An arginine on one of the target's helices marks this site, placing a positive charge beside a run of leucine and alanine side chains. The target is an Rrf2 family protein from Thermonema, and the binder is an 88-residue helical minibinder. All structures and binding effects described here are computed, and none has been measured.

Target sequence: MFSKACEYAMRAIVYVATCTMEKRRVAVKEIVEVTGIPEAFASKVMQRLVRAGMVESLRGKKGGFSMSETQLAQSLYEVVALFEGEHYFNSCLLGLPKCSSYKPCPLHHQVVGLRDALKKRLQETSIRQAAEEVSNAGAHLRLEIPARNDEHH

Starting binder: DDEEEEERELREEIKILMKKMPDFAAKILELMERLKNISNNSIREKREAFQIKFKLFMYLLMLEQMAEQLQRLVREYRRSRRRRRRRR

Backbone model:
């Protein structure tokens, strides 16, 4: 489970990406209205994303937040790393099967841990892809187990 | 021995995943039902729809990773059992 700040940041950047793909900028007021991020946090979250170079900001009457093609290609992992720190995935904080860094279980070297798999999946998921999947949520029931993909065996 | 302990640990991890995955699936189904009942006619409904869709994305991503991990653990468990049978 991610912190509230990280969850808010993911909601915000995914929504900004959605608006950018619709060829429009979005103001912080609309981000708050749509994403449900508490107003007290929204400006701070957006400022941090802009300072990190993950989102662009334009002042003025046609202003707001948007994302370039390079920014849309960045991964969701970058958002998690910014708000949780890069060592986040070295711990057992997600409520998943535990593997101690001090006393790695015998399985640690033989099976990819769920934490490592989640990290890799986030690294492989661009912000553009996340925005597309969120926009299409409910259109497809995605409960398939990956092993059913027989074309790769 | 170490191989017997490895098999026990694999079985325990499999049990943990098998217990947690239905909770995620149930939450996904609940969120999908809520989404079907939203008309998107107001800003409040648009807000609720976005938040549900975002949660669906996160839960589906997590369930996918759990399923892949379970697959790996079951394969390792089967290999561990074959090793133990040969030693008998």
């Amino acid at each position: 489970m991610f912190s509230k700040a990280c969850e808010y940041a993911m909601r915000a950047i995914v929504y900004v990406a959605t608006c950018t793909m619709e060829k429009r900028r979005v103001a912080v007021k609309e981000i708050v209205e749509v994403t449900g991020i508490p107003e007290a946090f929204a400006s701070k979250v957006m400022q941090r994303l802009v300072r990190a170079g993950m989102v662009e900001s334009l002042r003025g009457k046609k202003g707001g937040f948007s994302m370039s093609e390079t920014q849309l290609a960045q991964s969701l992992y970058e958002v998690v790393a910014l708000f949780e720190g890069e060592h986040y995935f070295n711990s057992c904080l997600l409520g998943l099967p535990k593997c101690s860094s001090y006393k790695p279980c015998p399985l640690h070297h033989q099976v990819v841990g769920l934490r490592d798999a989640l990290k890799k999946r986030l690294q492989e998921t661009s912000i553009r892809q996340a925005a597309e999947e969120v926009s299409n949520a409910g259109a497809h029931l995605r409960l398939e187990i990956p092993a059913r993909n027989d074309e790769h065996h | 021995d170490d191989e017997e302990e490895e098999e026990r640990e694999l079985r325990e991890e499999i049990k943990i995943l098998m217990k947690k995955m239905p909770d995620f699936a149930a939450k996904i189904l609940e969120l999908m039902e809520r989404l079907k009942n939203i008309s998107n006619n107001s800003i409040r409904e648009k807000r609720e729809a976005f938040q549900i869709k975002f949660k669906l994305f996160m839960y589906l991503l997590m369930l996918e990773q759990m399923a892949e991990q379970l697959q790996r653990l079951v394969r390792e468990y089967r290999r561990s059992r074959r090793r133990r049978r040969r030693r008998r």

Every change is made in the binder. Each candidate is compared with the parent, meaning the best design so far.

## Candidate 1: L10Y and M62L

L10, on the binder's first helix, rests on target L107, and M62, on the second, meets target L118. Together, L10Y and M62L are predicted to leave binding about as it is, so the parent stays. Y10 finds no lasting partner, while L62 settles against target L114. The contact at position 10 may be dispensable.

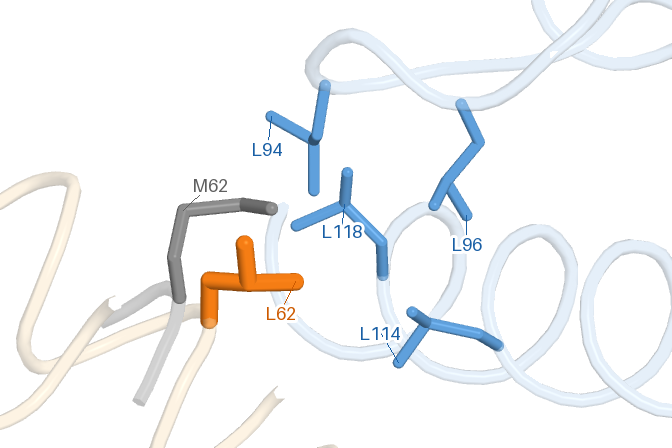
M62L, with the old side chain in gray, the new one in orange, and target L94, L96, L114 and L118 in blue. Dashes in these pictures mark polar contacts in a single prediction; the description keeps to bonds found in a majority of the models.

## Candidate 2: F50T and E64W

On the second helix, F50 lies among target V14, Y15, V34, T35 and V134, and E64 forms a salt bridge with target R121. The F50T/E64W variant has much lower predicted affinity and is dropped. No reliable binding pose emerges. Losing the ring's broad nonpolar surface, losing the charge pair or adding a bulky tryptophan could each be responsible.

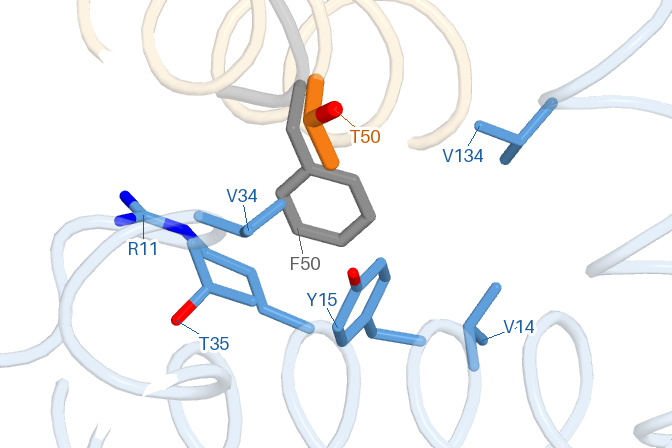
F50T with target R11, V14, Y15, V34, T35 and V134.

## Candidate 3: Q65V

Q65, on the second helix, lies against target A117 and R121. In the model, Q65V appears to improve binding greatly, and this candidate becomes the parent. V65 keeps both neighbors and adds target L118, while binder F50 loses touch with target V14. A compact hydrocarbon probably suits this patch of alanine, leucine and arginine stem better than a polar amide, which is costly to shield from water.

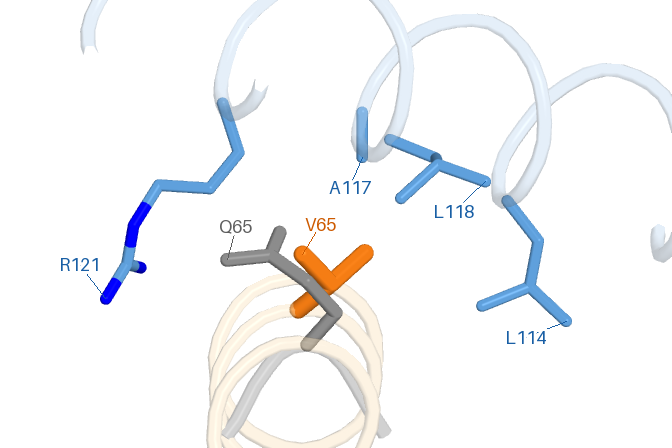
Q65V with target L114, A117, L118 and R121.

## Candidate 4: R72Y

R72, farther along the second helix, has no stable contact with the target. With R72Y, the binder's predicted hold is neither tighter nor looser, and the parent stays. Y72 hydrogen-bonds to the backbone of target Q110 and leans on target V112, so extra contacts alone do not ensure a gain.

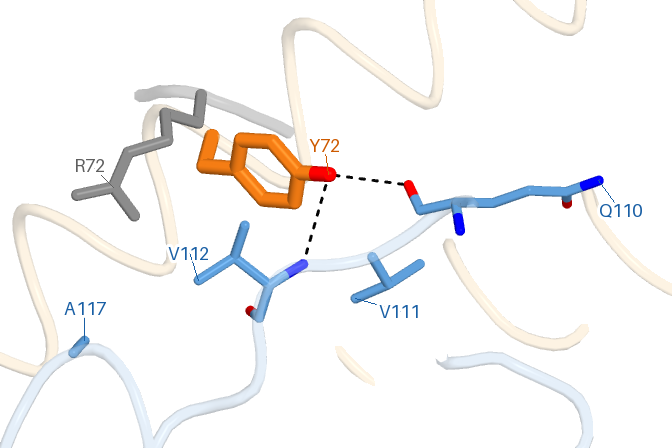
R72Y with target Q110, V111, V112 and A117.

## Candidate 5: I16N and L56R

I16, on the first helix, has no regular target partner, and L56, on the second, touches target A137. I16N and L56R are predicted to leave binding much the same, and the pair is set aside. The pose shifts: binder L61 gains target L122, and binder K53 loses target A137. N16 stays off the interface, while R56 still meets target A137, perhaps using its hydrocarbon stem as leucine would.

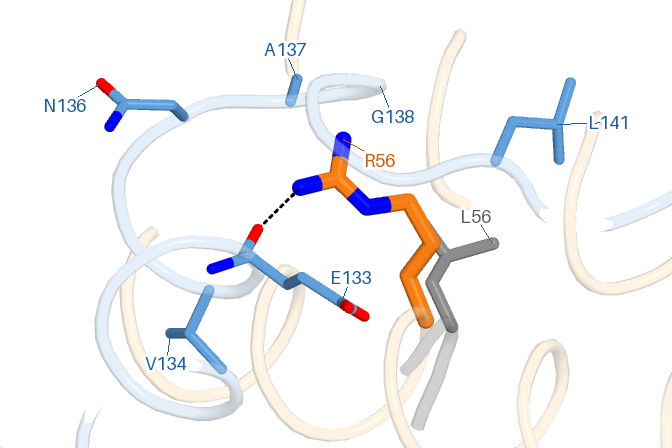
L56R with target E133, V134, N136, A137, G138 and L141.

## Candidate 6: E64D

E64D shortens the acidic side chain that pairs with target R121. In the modelled complex this change is roughly affinity-neutral, so E64 stays. D64 preserves the salt bridge, and binder E13 gains a hydrogen bond to the backbone of target Q110. Charge seems to matter more than reach here.

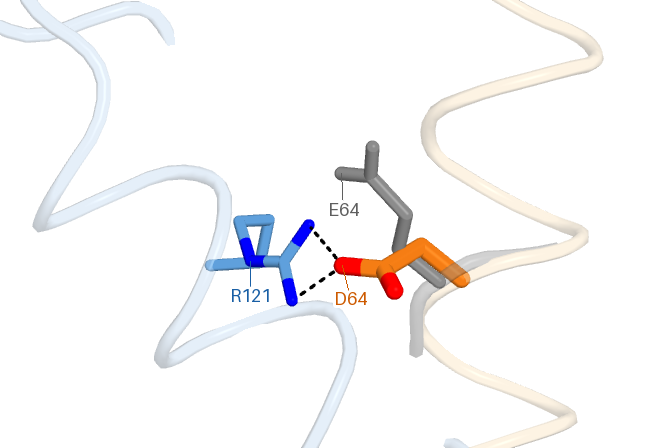
E64D with target R121.

## Candidate 7: F50Y

In the current parent, F50 sits against target R11, Y15, V34 and T35. F50Y appears to have little effect on predicted binding and is not kept. Y50 retains those neighbors, adds target V134 and hydrogen-bonds to the backbone of target R11 and Y15. The shared ring probably does the work, with the new bonds only repaying the cost of burying a hydroxyl.

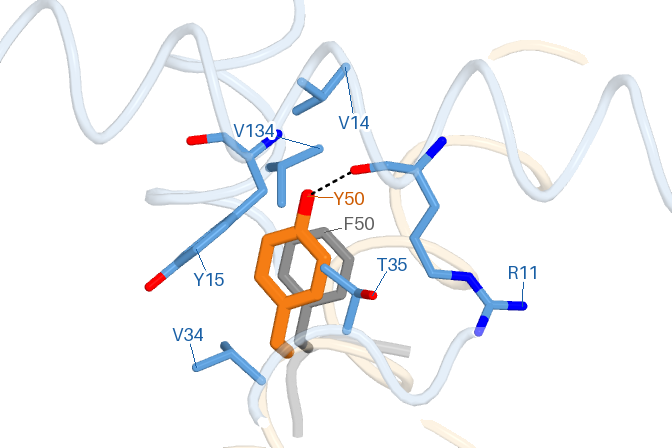
F50Y with target R11, V14, Y15, V34, T35 and V134.

## Candidate 8: R47K and F54W

On the second helix, R47 hydrogen-bonds to the backbone of target E33 and touches target V34 and G36, while F54 covers target M10 and R11. With R47K and F54W, the computed hold is about the same, and the parent stands.

K47 forms a salt bridge with target E33 and still meets target V34. W54 keeps the old ring's neighbors, reaches target V14 and hydrogen-bonds to target E7. Both replacements conserve the side chain's character, which may be why the pair is tolerated.

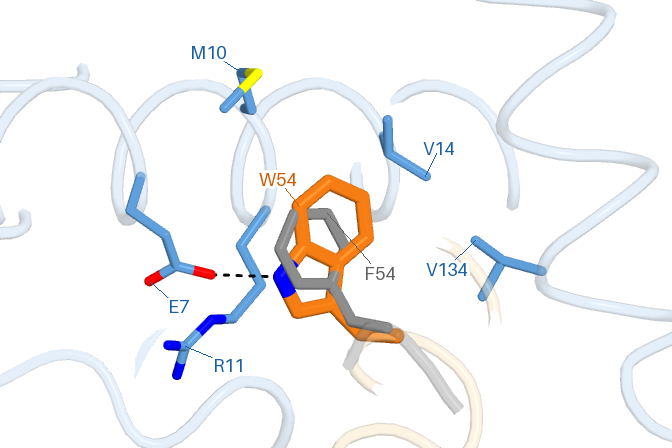
F54W with target E7, M10, R11, V14 and V134.

## Candidate 9: R47L

R47L puts a nonpolar side chain in place of the arginine beside target E33, V34 and G36. It is predicted to weaken binding sharply and is dropped. The binder adopts a different pose, with L47 against target V14 and V134. Unlike arginine or lysine, leucine offers target E33 neither a side-chain hydrogen bond nor a charge, so a polar anchor that sets the pose is probably lost.

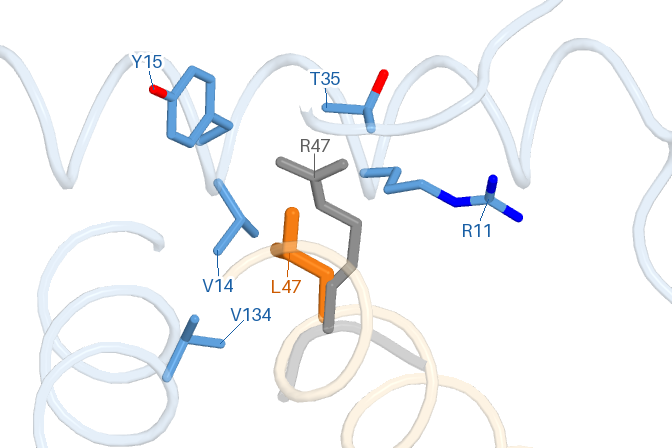
R47L, with the old binder laid onto the new pose, beside target R11, V14, Y15, T35 and V134.

## Candidate 10: Q69L

Q69, a helical turn beyond V65, lies over target G113 and L114. The Q69L variant is about neutral for predicted affinity, and Q69 stays. L69 touches the same residues, while binder F50 loses contact with target R11. Replacing glutamine with a hydrocarbon finds no new partner here, which may explain the contrast with position 65.

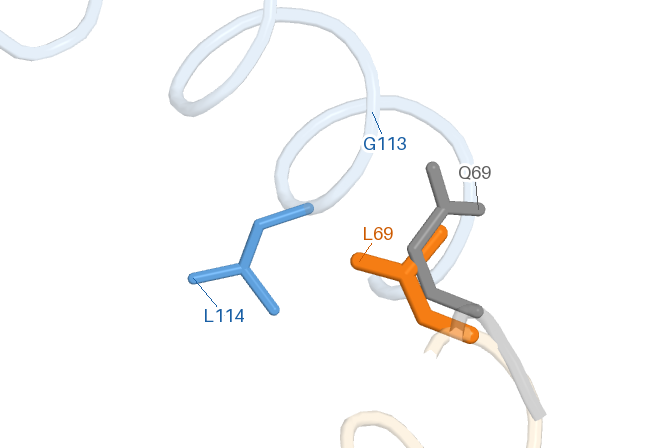
Q69L with target G113 and L114.

## Candidate 11: M32F and K46F

M32, on the first helix, contacts target L141, and K46, on the second, only grazes target V34. M32F with K46F appears to make little difference to modelled binding, and neither is kept. In a shifted pose, F32 has no lasting contact and F46 just brushes target Y15. Binder E13 and Q51 gain hydrogen bonds to the target backbone. Both rings seem too peripheral to bury much surface.

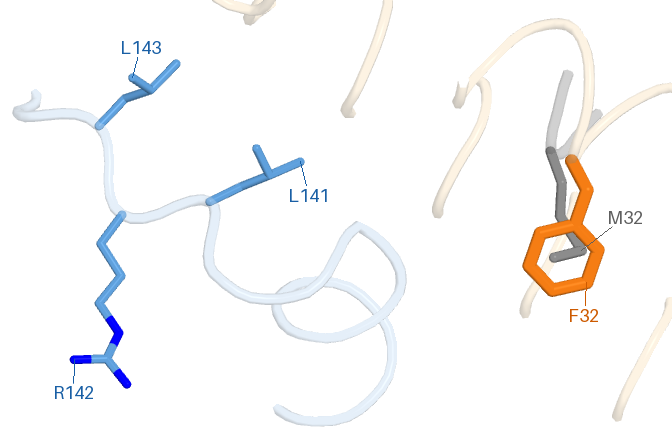
M32F with target L141, R142 and L143.

## Candidate 12: F54L and V65S

F54 rests on target M10 and R11, and V65 on target A117, L118 and R121. With F54L and V65S, the predicted hold is far looser, so the parent stays.

The pose shifts, and L54 leaves target M10 to lie against target R11, V14 and V134. S65 keeps target A117 and L118 but loses target R121. A hydroxyl on the nonpolar patch and the missing aromatic ring are both plausible causes, and this pair cannot separate them.

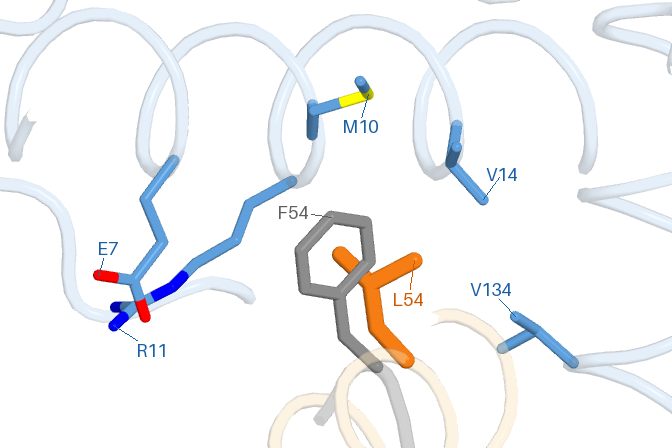
F54L with target E7, M10, R11, V14 and V134.

## Candidate 13: Q51F

Q51, on the second helix, hydrogen-bonds to the backbone of target T35. Q51F is expected to leave binding essentially unchanged and is not carried forward. F51 gives up that bond and lies against target R11, apparently an even trade.

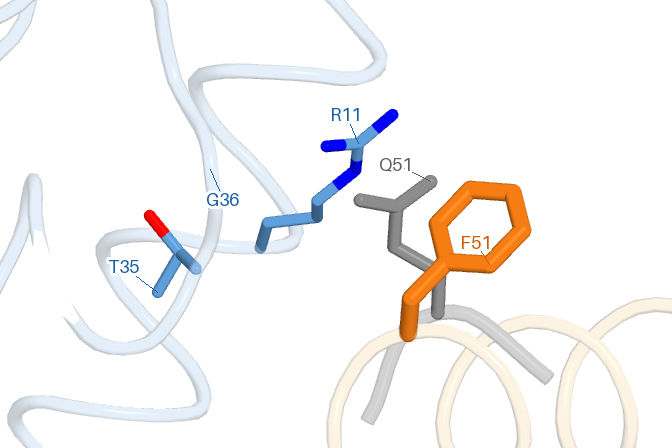
Q51F with target R11, T35 and G36.

## Candidate 14: R47I and E64F

R47 bonds to the backbone of target E33, and E64 pairs with target R121. The R47I/E64F variant greatly reduces predicted affinity and is dropped. Its pose is too uncertain for contacts to be read. The result fits the loss of polar anchors, although candidate 9 suggests that the change at position 47 could be enough by itself.

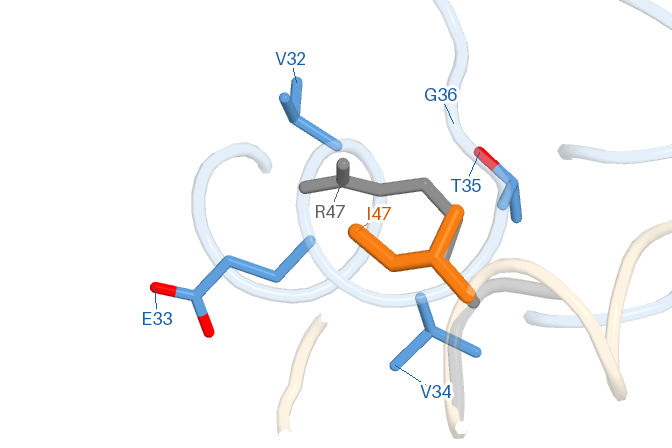
R47I, with the variant laid onto the parent's pose, beside target V32, E33, V34, T35 and G36.

## Candidate 15: I16N and Q51L

I16 makes no persistent target contact, and Q51 bonds to the backbone of target T35. I16N with Q51L appears to improve predicted binding, and both changes pass into the new parent.

L51 lies against target R11, while N16 has no target partner. Leucine may fit the arginine's hydrocarbon stem well, but phenylalanine reaches the same residue without a gain. Neither change is tested alone, and the contacts do not settle which one helps.

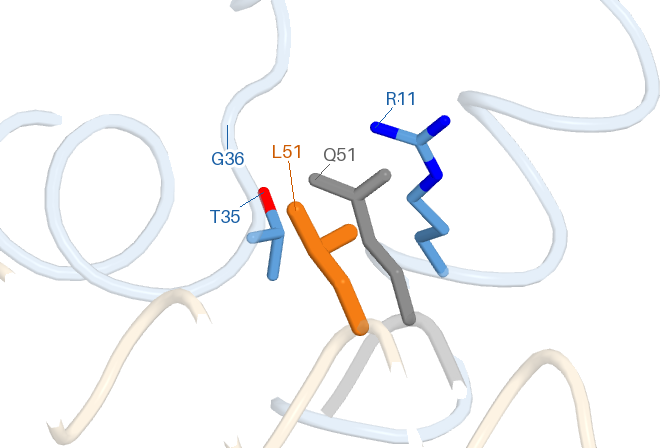
Q51L with target R11, T35 and G36.

## Candidate 16: L51Y

L51Y enlarges the side chain that now rests on target R11. The predicted hold is no tighter or looser, and L51 stays. Y51 keeps that contact, while binder F54 reaches target E7 and binder K55 forms a salt bridge with it. Position 51 seems to accept several shapes.

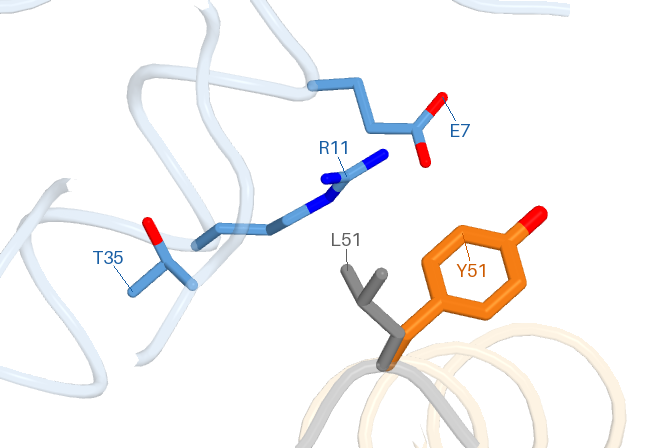
L51Y with target E7, R11 and T35.

## The resulting design

Candidate 15 is the best design overall, carrying I16N, Q51L and Q65V. Its predicted binding is far better than that of the starting binder, and its interface is modelled with confidence.

Final binder: DDEEEEERELREEIKNLMKKMPDFAAKILELMERLKNISNNSIREKREAFLIKFKLFMYLLMLEVMAEQLQRLVREYRRSRRRRRRRR

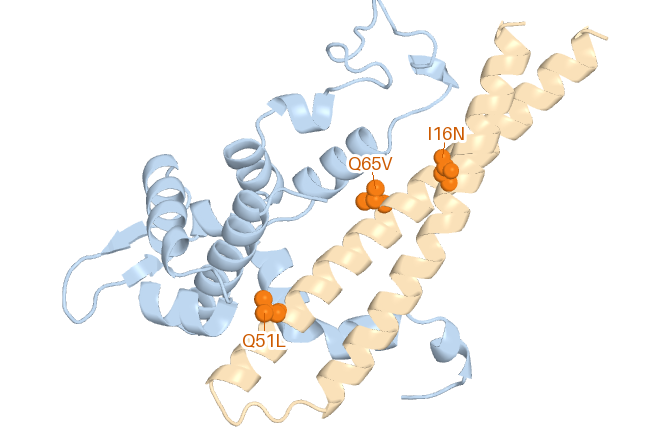
The final complex, with the target in pale blue, the binder in pale orange and the side chains that differ from the start as orange spheres.

## What this target wants

The predictions favor a long binder helix with a nonpolar face flanked by charged anchors. The clearest preference is for a compact hydrophobic side chain, valine, at binder position 65, against target A117, L118 and R121. Position 47 favors a long, positive hydrogen-bond donor near target E33, with arginine retained and lysine tolerated alongside F54W. At position 64, either acid pairs with target R121, though the need for that charge is never tested alone.

Aromatic rings at binder positions 50 and 54 cover the surface around target M10, R11, Y15 and V34. Binder F57, M58 and L61 extend that face, but no alternatives are tried there. Position 51 accepts leucine or an aromatic ring against target R11.

The main change to avoid is a nonpolar residue at position 47. The predictions also disfavor shrinking the rings at 50 or 54, placing an aromatic at 64 and placing serine at 65, although each of these warnings rests on paired changes. Larger rings at the rim and extra hydrogen bonds bring no clear predicted gain.